Client: The target is a protein, or possibly one domain of it, encoded by Diadromus pulchellus ascovirus 4a (DpAV4): MEDRLKTFNRKWKGCVEKTKMAEAGFVFVQEPDIARCAFCGLEVSGWDAPSDPETLHLRLNRTCPLILKKFFVNDEARRLETFSSWNGEVCSRKLAAAGFVHLKGDGVVCSHCNLKLNDWKCSDDPEICHRELRPKCIFSKKDVVEKAAVNRNMECVICLDETKNVAYLPCGHVATCLSCSIKQIDRKCPLCSSQYVSKFRVYF

The starting design is a 71-residue minibinder: QNYLYELVRLEGSPVPFVRFRTPGGKEFEYTEEDIEKIRRMKSREEALDYLEELMEEFQEEVEENEYVRRR

Where does it sit?

Consultant: All the structures and effects I describe are computed, not measured. The binder's first strand pairs with the target's strand at Glu43 and Ser45. Its third helix passes target Arg59, Leu60 and Lys104, and its tail lies along a second target region, from Leu115 to Leu133.

Client: The first candidate changes Glu45 to Lys in the third helix, where the glutamate forms a salt bridge with target Arg59.

Consultant: That is predicted to be harmless, with no gain, so the starting design remains the current lead. Lys45 finds no steady partner. Binder Asp49 and Glu52 also pair with Arg59, which probably makes this bridge expendable.

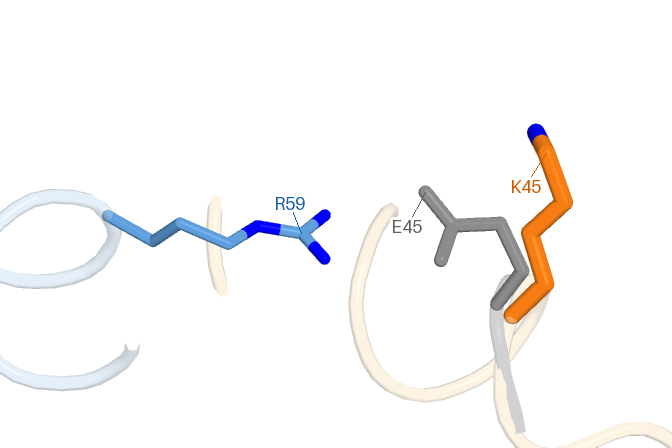
Glu45 to Lys near target Arg59, with the old side chain gray, the new one orange and target residues blue. The close-ups each come from a single predicted structure, whose polar contacts are dashed; the discussion ignores those that don't recur across predictions.

Client: What about Asn2 to Arg? This loop residue has no stable contact with the target.

Consultant: Predicted binding hardly changes, and the edit is dropped. Arginine makes no lasting contact either, despite its longer reach.

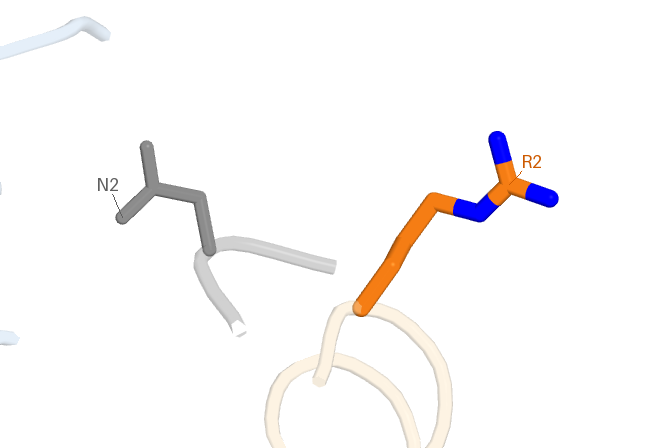
Asn2 to Arg, with the old binder overlaid on the new pose and no target residue in range.

Client: Glu52 to Leu? In the third helix, Glu52 rests against target Arg59 and pairs with its charge.

Consultant: This candidate is a poorer predicted binder and is set aside. Leucine touches target Arg59 and Leu60 but cannot form a salt bridge, and binder Glu45 loses its bridge too. The added hydrophobic contact apparently cannot make up for the lost charge pairing.

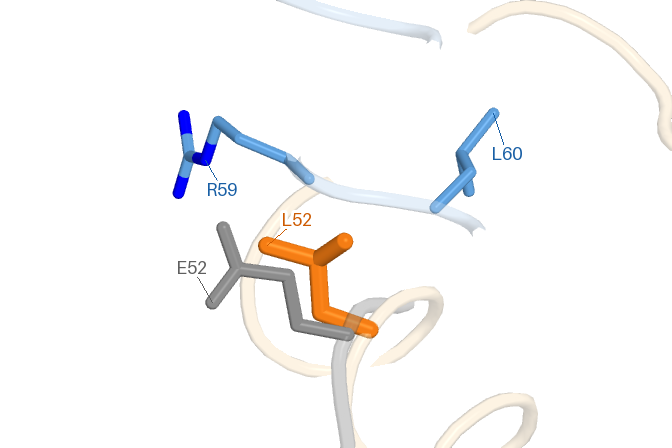
Glu52 to Leu beside target Arg59 and Leu60.

Client: In the tail, Tyr67 lies against target Leu103, Gly107, Lys116, Leu117 and Asn118. What does Tyr67 to Thr do?

Consultant: It is predicted to destabilize the complex, so tyrosine stays. Threonine keeps none of those contacts steadily, probably being too short to cover the patch. Binder Arg70 and Arg71 also lose their packing with target Leu133 and Lys121, respectively, though binder Arg9 gains contact with target Gly46.

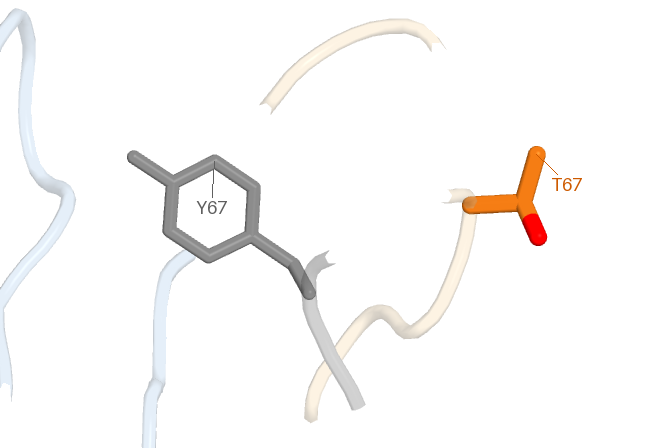
Tyr67 to Thr, with the old binder superimposed on the new pose and no target residue near enough to show.

Client: And Phe20 to Thr, in the first strand? The ring sits against target Cys40, Gly41, Leu42 and Asn61.

Consultant: The edit is predicted to be harmful and is not kept. Threonine only grazes target Gly41, Leu42 and Glu43, and binder Pro16, Arg44 and Gln59 each lose a contact. A short, polar side chain seems unable to fill this largely nonpolar spot.

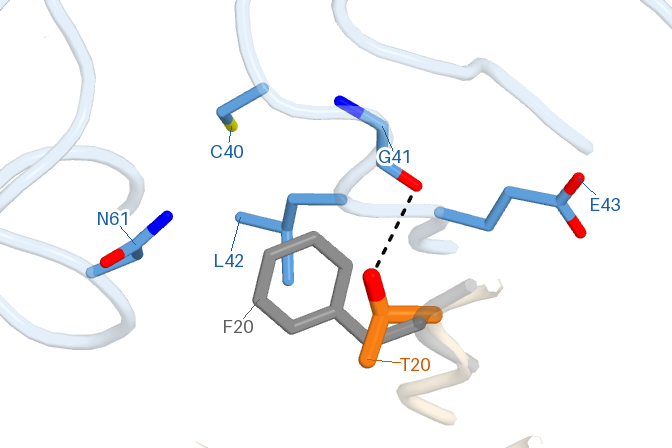
Phe20 to Thr with target Cys40, Gly41, Leu42, Glu43 and Asn61.

Client: Val68 to Thr? This tail valine touches target Leu115 and Leu133, and its backbone hydrogen-bonds to that of Lys116.

Consultant: It is predicted to be harmless but no better, so valine stays. Threonine preserves the backbone bond and touches target Leu117 and Leu133. Its valine-like shape likely explains the tolerance.

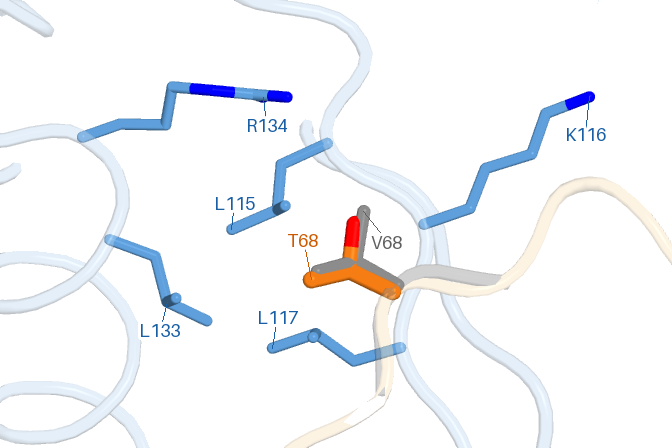
Val68 to Thr among target Leu115, Lys116, Leu117, Leu133 and Arg134.

Client: Tyr50, in the third helix, has no regular target partner. How does Tyr50 to Phe fare?

Consultant: The two are about equal as predicted binders, and the current lead stands. Phenylalanine also stays off the target, so removing the hydroxyl appears to cost the interface nothing.

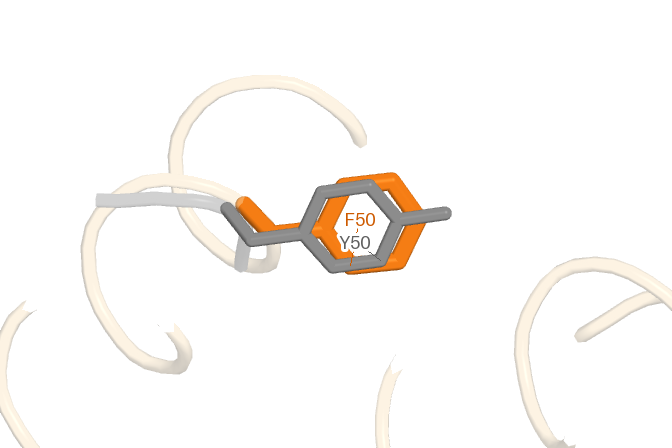
Tyr50 to Phe, with no target residue close enough to draw.

Client: Further along that helix, Glu63 leans on target Leu103. What about Glu63 to Asn?

Consultant: This is a better predicted binder and becomes the current lead. Asn63 retains Leu103 and adds packing and a hydrogen bond with target Lys116. Binder Arg21 gains a backbone bond to target Gly41, and binder Gln59 one to target Thr63 through a hydrogen-bonding contact. The shorter, neutral amide may fit better between the leucine and lysine, though the distant gains could also contribute.

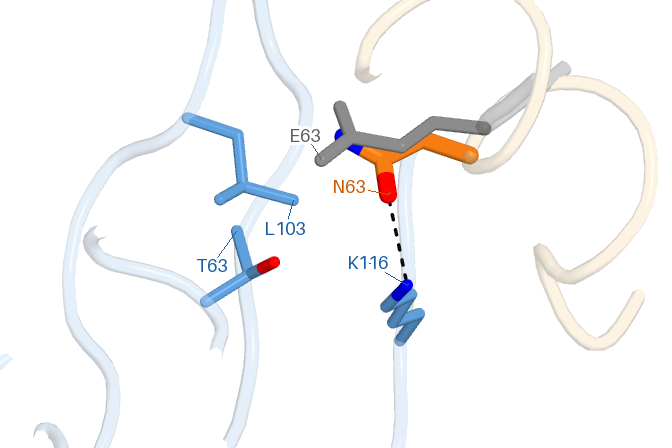
Binder Glu63 to Asn with target Thr63, Leu103 and Lys116.

Client: With Asn63 in place, Tyr5 to Met? In the first helix, Tyr5 touches target Ser45.

Consultant: The predicted effect is neutral, and the edit is left out. Methionine has no steady contact, and binder Arg71 loses a salt bridge to target Asp119. Neither loss seems to matter much.

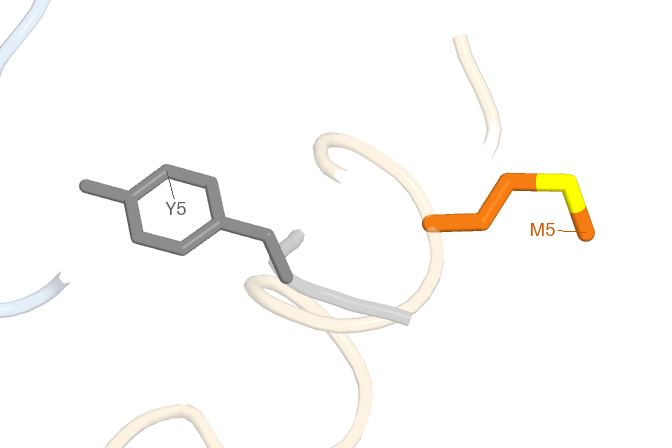
Tyr5 to Met, with the old binder overlaid on the new pose and no target residue in range.

Client: Glu60 to Ala shortens a third-helix side chain that rests on target Lys104. What follows?

Consultant: It is predicted to be harmless, without improving on the current lead. Alanine just brushes Lys104, and binder Arg9 loses its bridge to target Asp33, suggesting that both contacts are secondary.

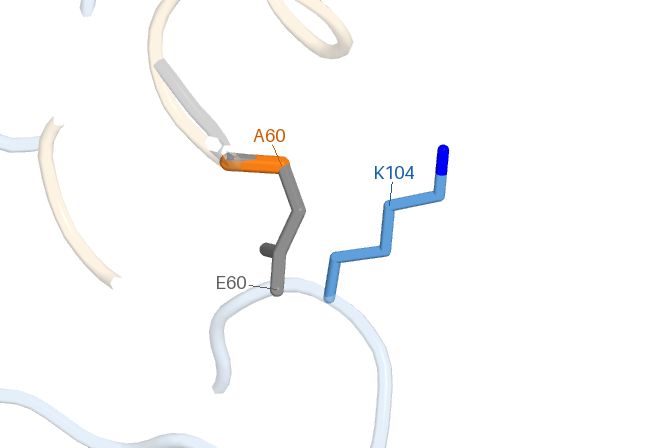
Glu60 to Ala near target Lys104.

Client: Pro14 to Leu? This loop proline only skims target Asp48.

Consultant: The complex is predicted to be about as stable as before, so proline stays. Leucine makes equally little contact. Binder Glu60 gains a salt bridge with target Lys104, to no evident benefit.

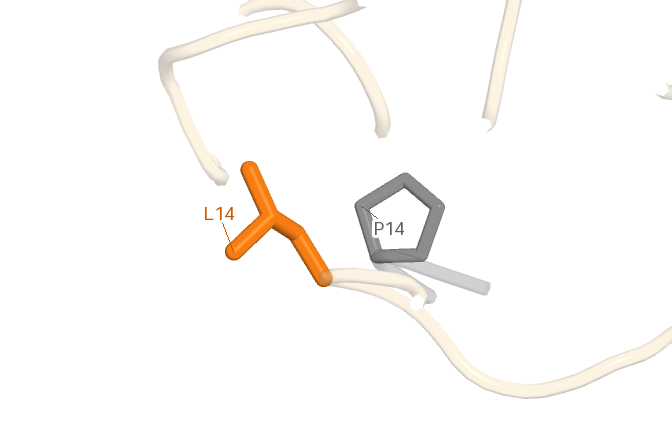
Pro14 to Leu, with no target residue near enough to show.

Client: What about Phe20 to Met, replacing the ring that contacts target Cys40, Gly41, Leu42 and Asn61?

Consultant: That is predicted to be helpful, and the candidate becomes the current lead, carrying Met20 and Asn63. Methionine nestles against Cys40 and Leu42, binder Pro23 now reaches Cys40, and the bridge from binder Glu60 to target Lys104 appears. Considering threonine as well, I infer that this spot needs hydrophobic reach, and that a flexible chain fits better than a rigid ring.

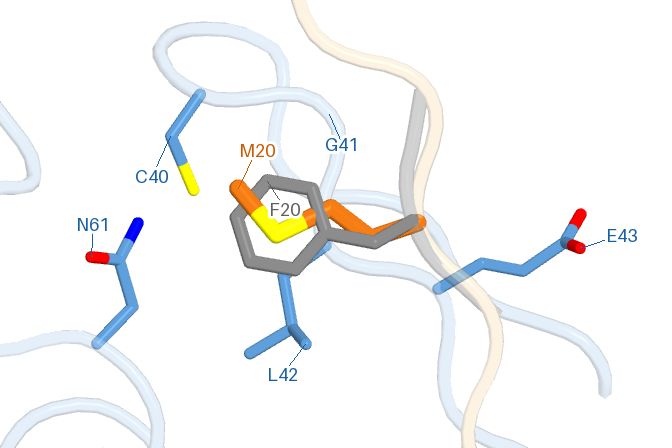
Phe20 to Met with target Cys40, Gly41, Leu42, Glu43 and Asn61.

Client: Gln59 to Asn? In the third helix, Gln59 touches and hydrogen-bonds to target Thr63.

Consultant: Predicted binding is much the same, and glutamine is retained. The shorter amide bonds to the backbone of target Leu60 instead, plausibly an even trade.

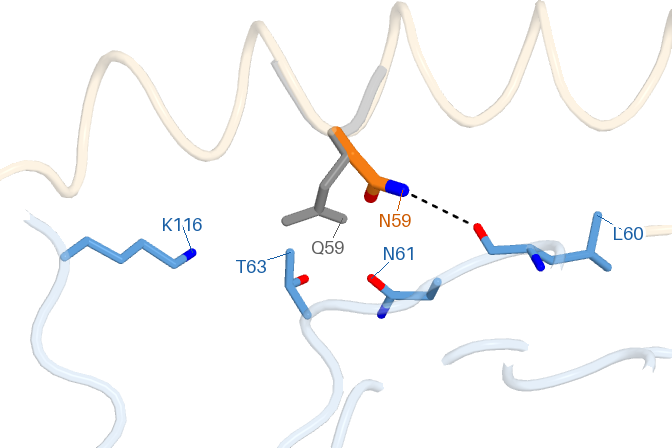
Gln59 to Asn with target Leu60, Asn61, Thr63 and Lys116.

Client: Arg44, in the same helix, forms a salt bridge with target Asp48 and lies against Pro50. And Arg44 to Glu?

Consultant: The reversal is predicted to destabilize the complex and is discarded. Glu44 holds no steady contact, probably because Asp48 repels it. Binder Pro16, Pro23 and Met55 also lose their packing with target Asp48, Cys40 and Leu60, respectively.

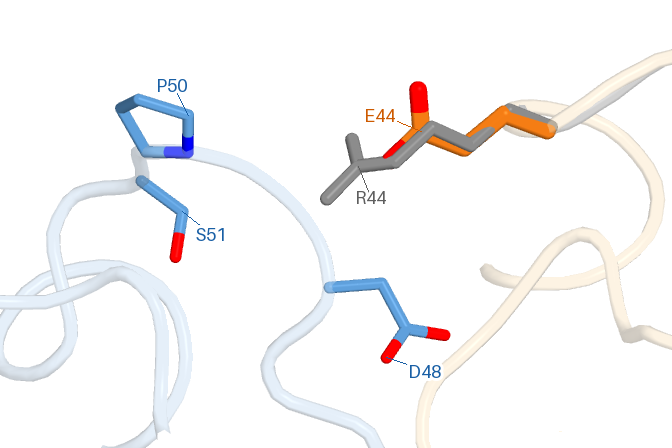
Arg44 to Glu near target Asp48, Pro50 and Ser51.

Client: How does Tyr5 to Met fare in the current lead, where the tyrosine touches target Ser45 and also hydrogen-bonds to Asp33?

Consultant: Again it is predicted to be harmless, with no advantage, so tyrosine stays. Methionine keeps neither contact, which suggests the hydrogen bond adds little.

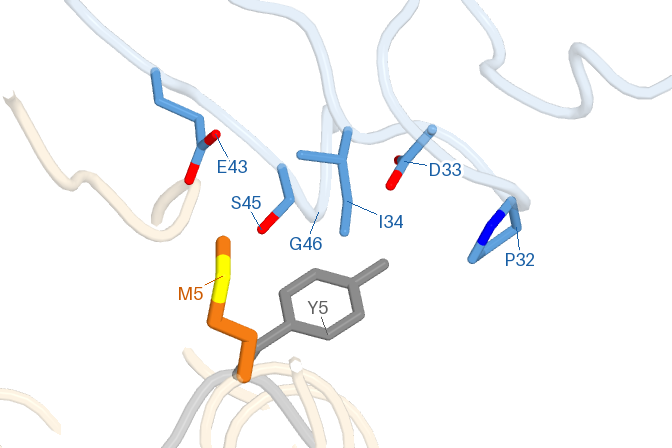
Tyr5 to Met with target Pro32, Asp33, Ile34, Glu43, Ser45 and Gly46.

Client: Which design comes out best overall?

Consultant: The one combining Glu63 to Asn with Phe20 to Met. It is a far better predicted binder than the starting design, and its interface is modelled with confidence: QNYLYELVRLEGSPVPFVRMRTPGGKEFEYTEEDIEKIRRMKSREEALDYLEELMEEFQEEVNENEYVRRR

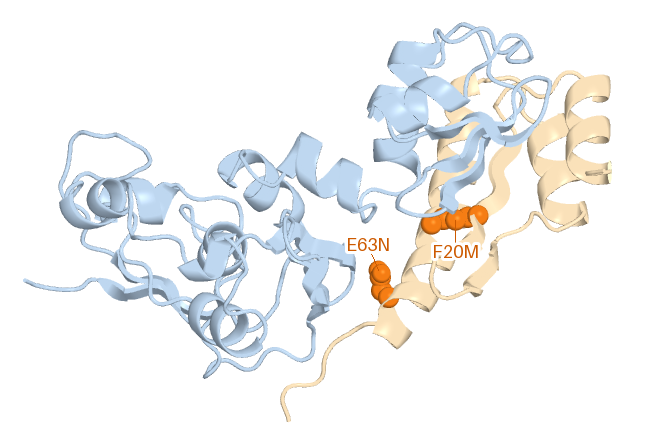
The final complex, with the target pale blue, the binder pale orange and the side chains that differ from the start as orange spheres.

Client: So what does this target want from a binder?

Consultant: The predictions favor a long, flexible hydrophobic side chain at binder position 20, against target Cys40 and Leu42, and a small neutral amide at 63, bonding to target Lys116. They favor keeping a large aromatic at 67, a positive charge at 44 facing target Asp48, and a negative charge at 52 facing target Arg59. The backbone pairing along the first strand and the tail contacts of Arg70 and Arg71 persist in the best design, though no edit tests them directly.

Binder positions 2, 5, 14, 45, 50, 59, 60 and 68 each tolerate the replacement tried. The changes to avoid, by these predictions, are shrinking 20 or 67 to threonine, reversing the charge at 44, and trading the acid at 52 for a hydrophobic residue such as leucine.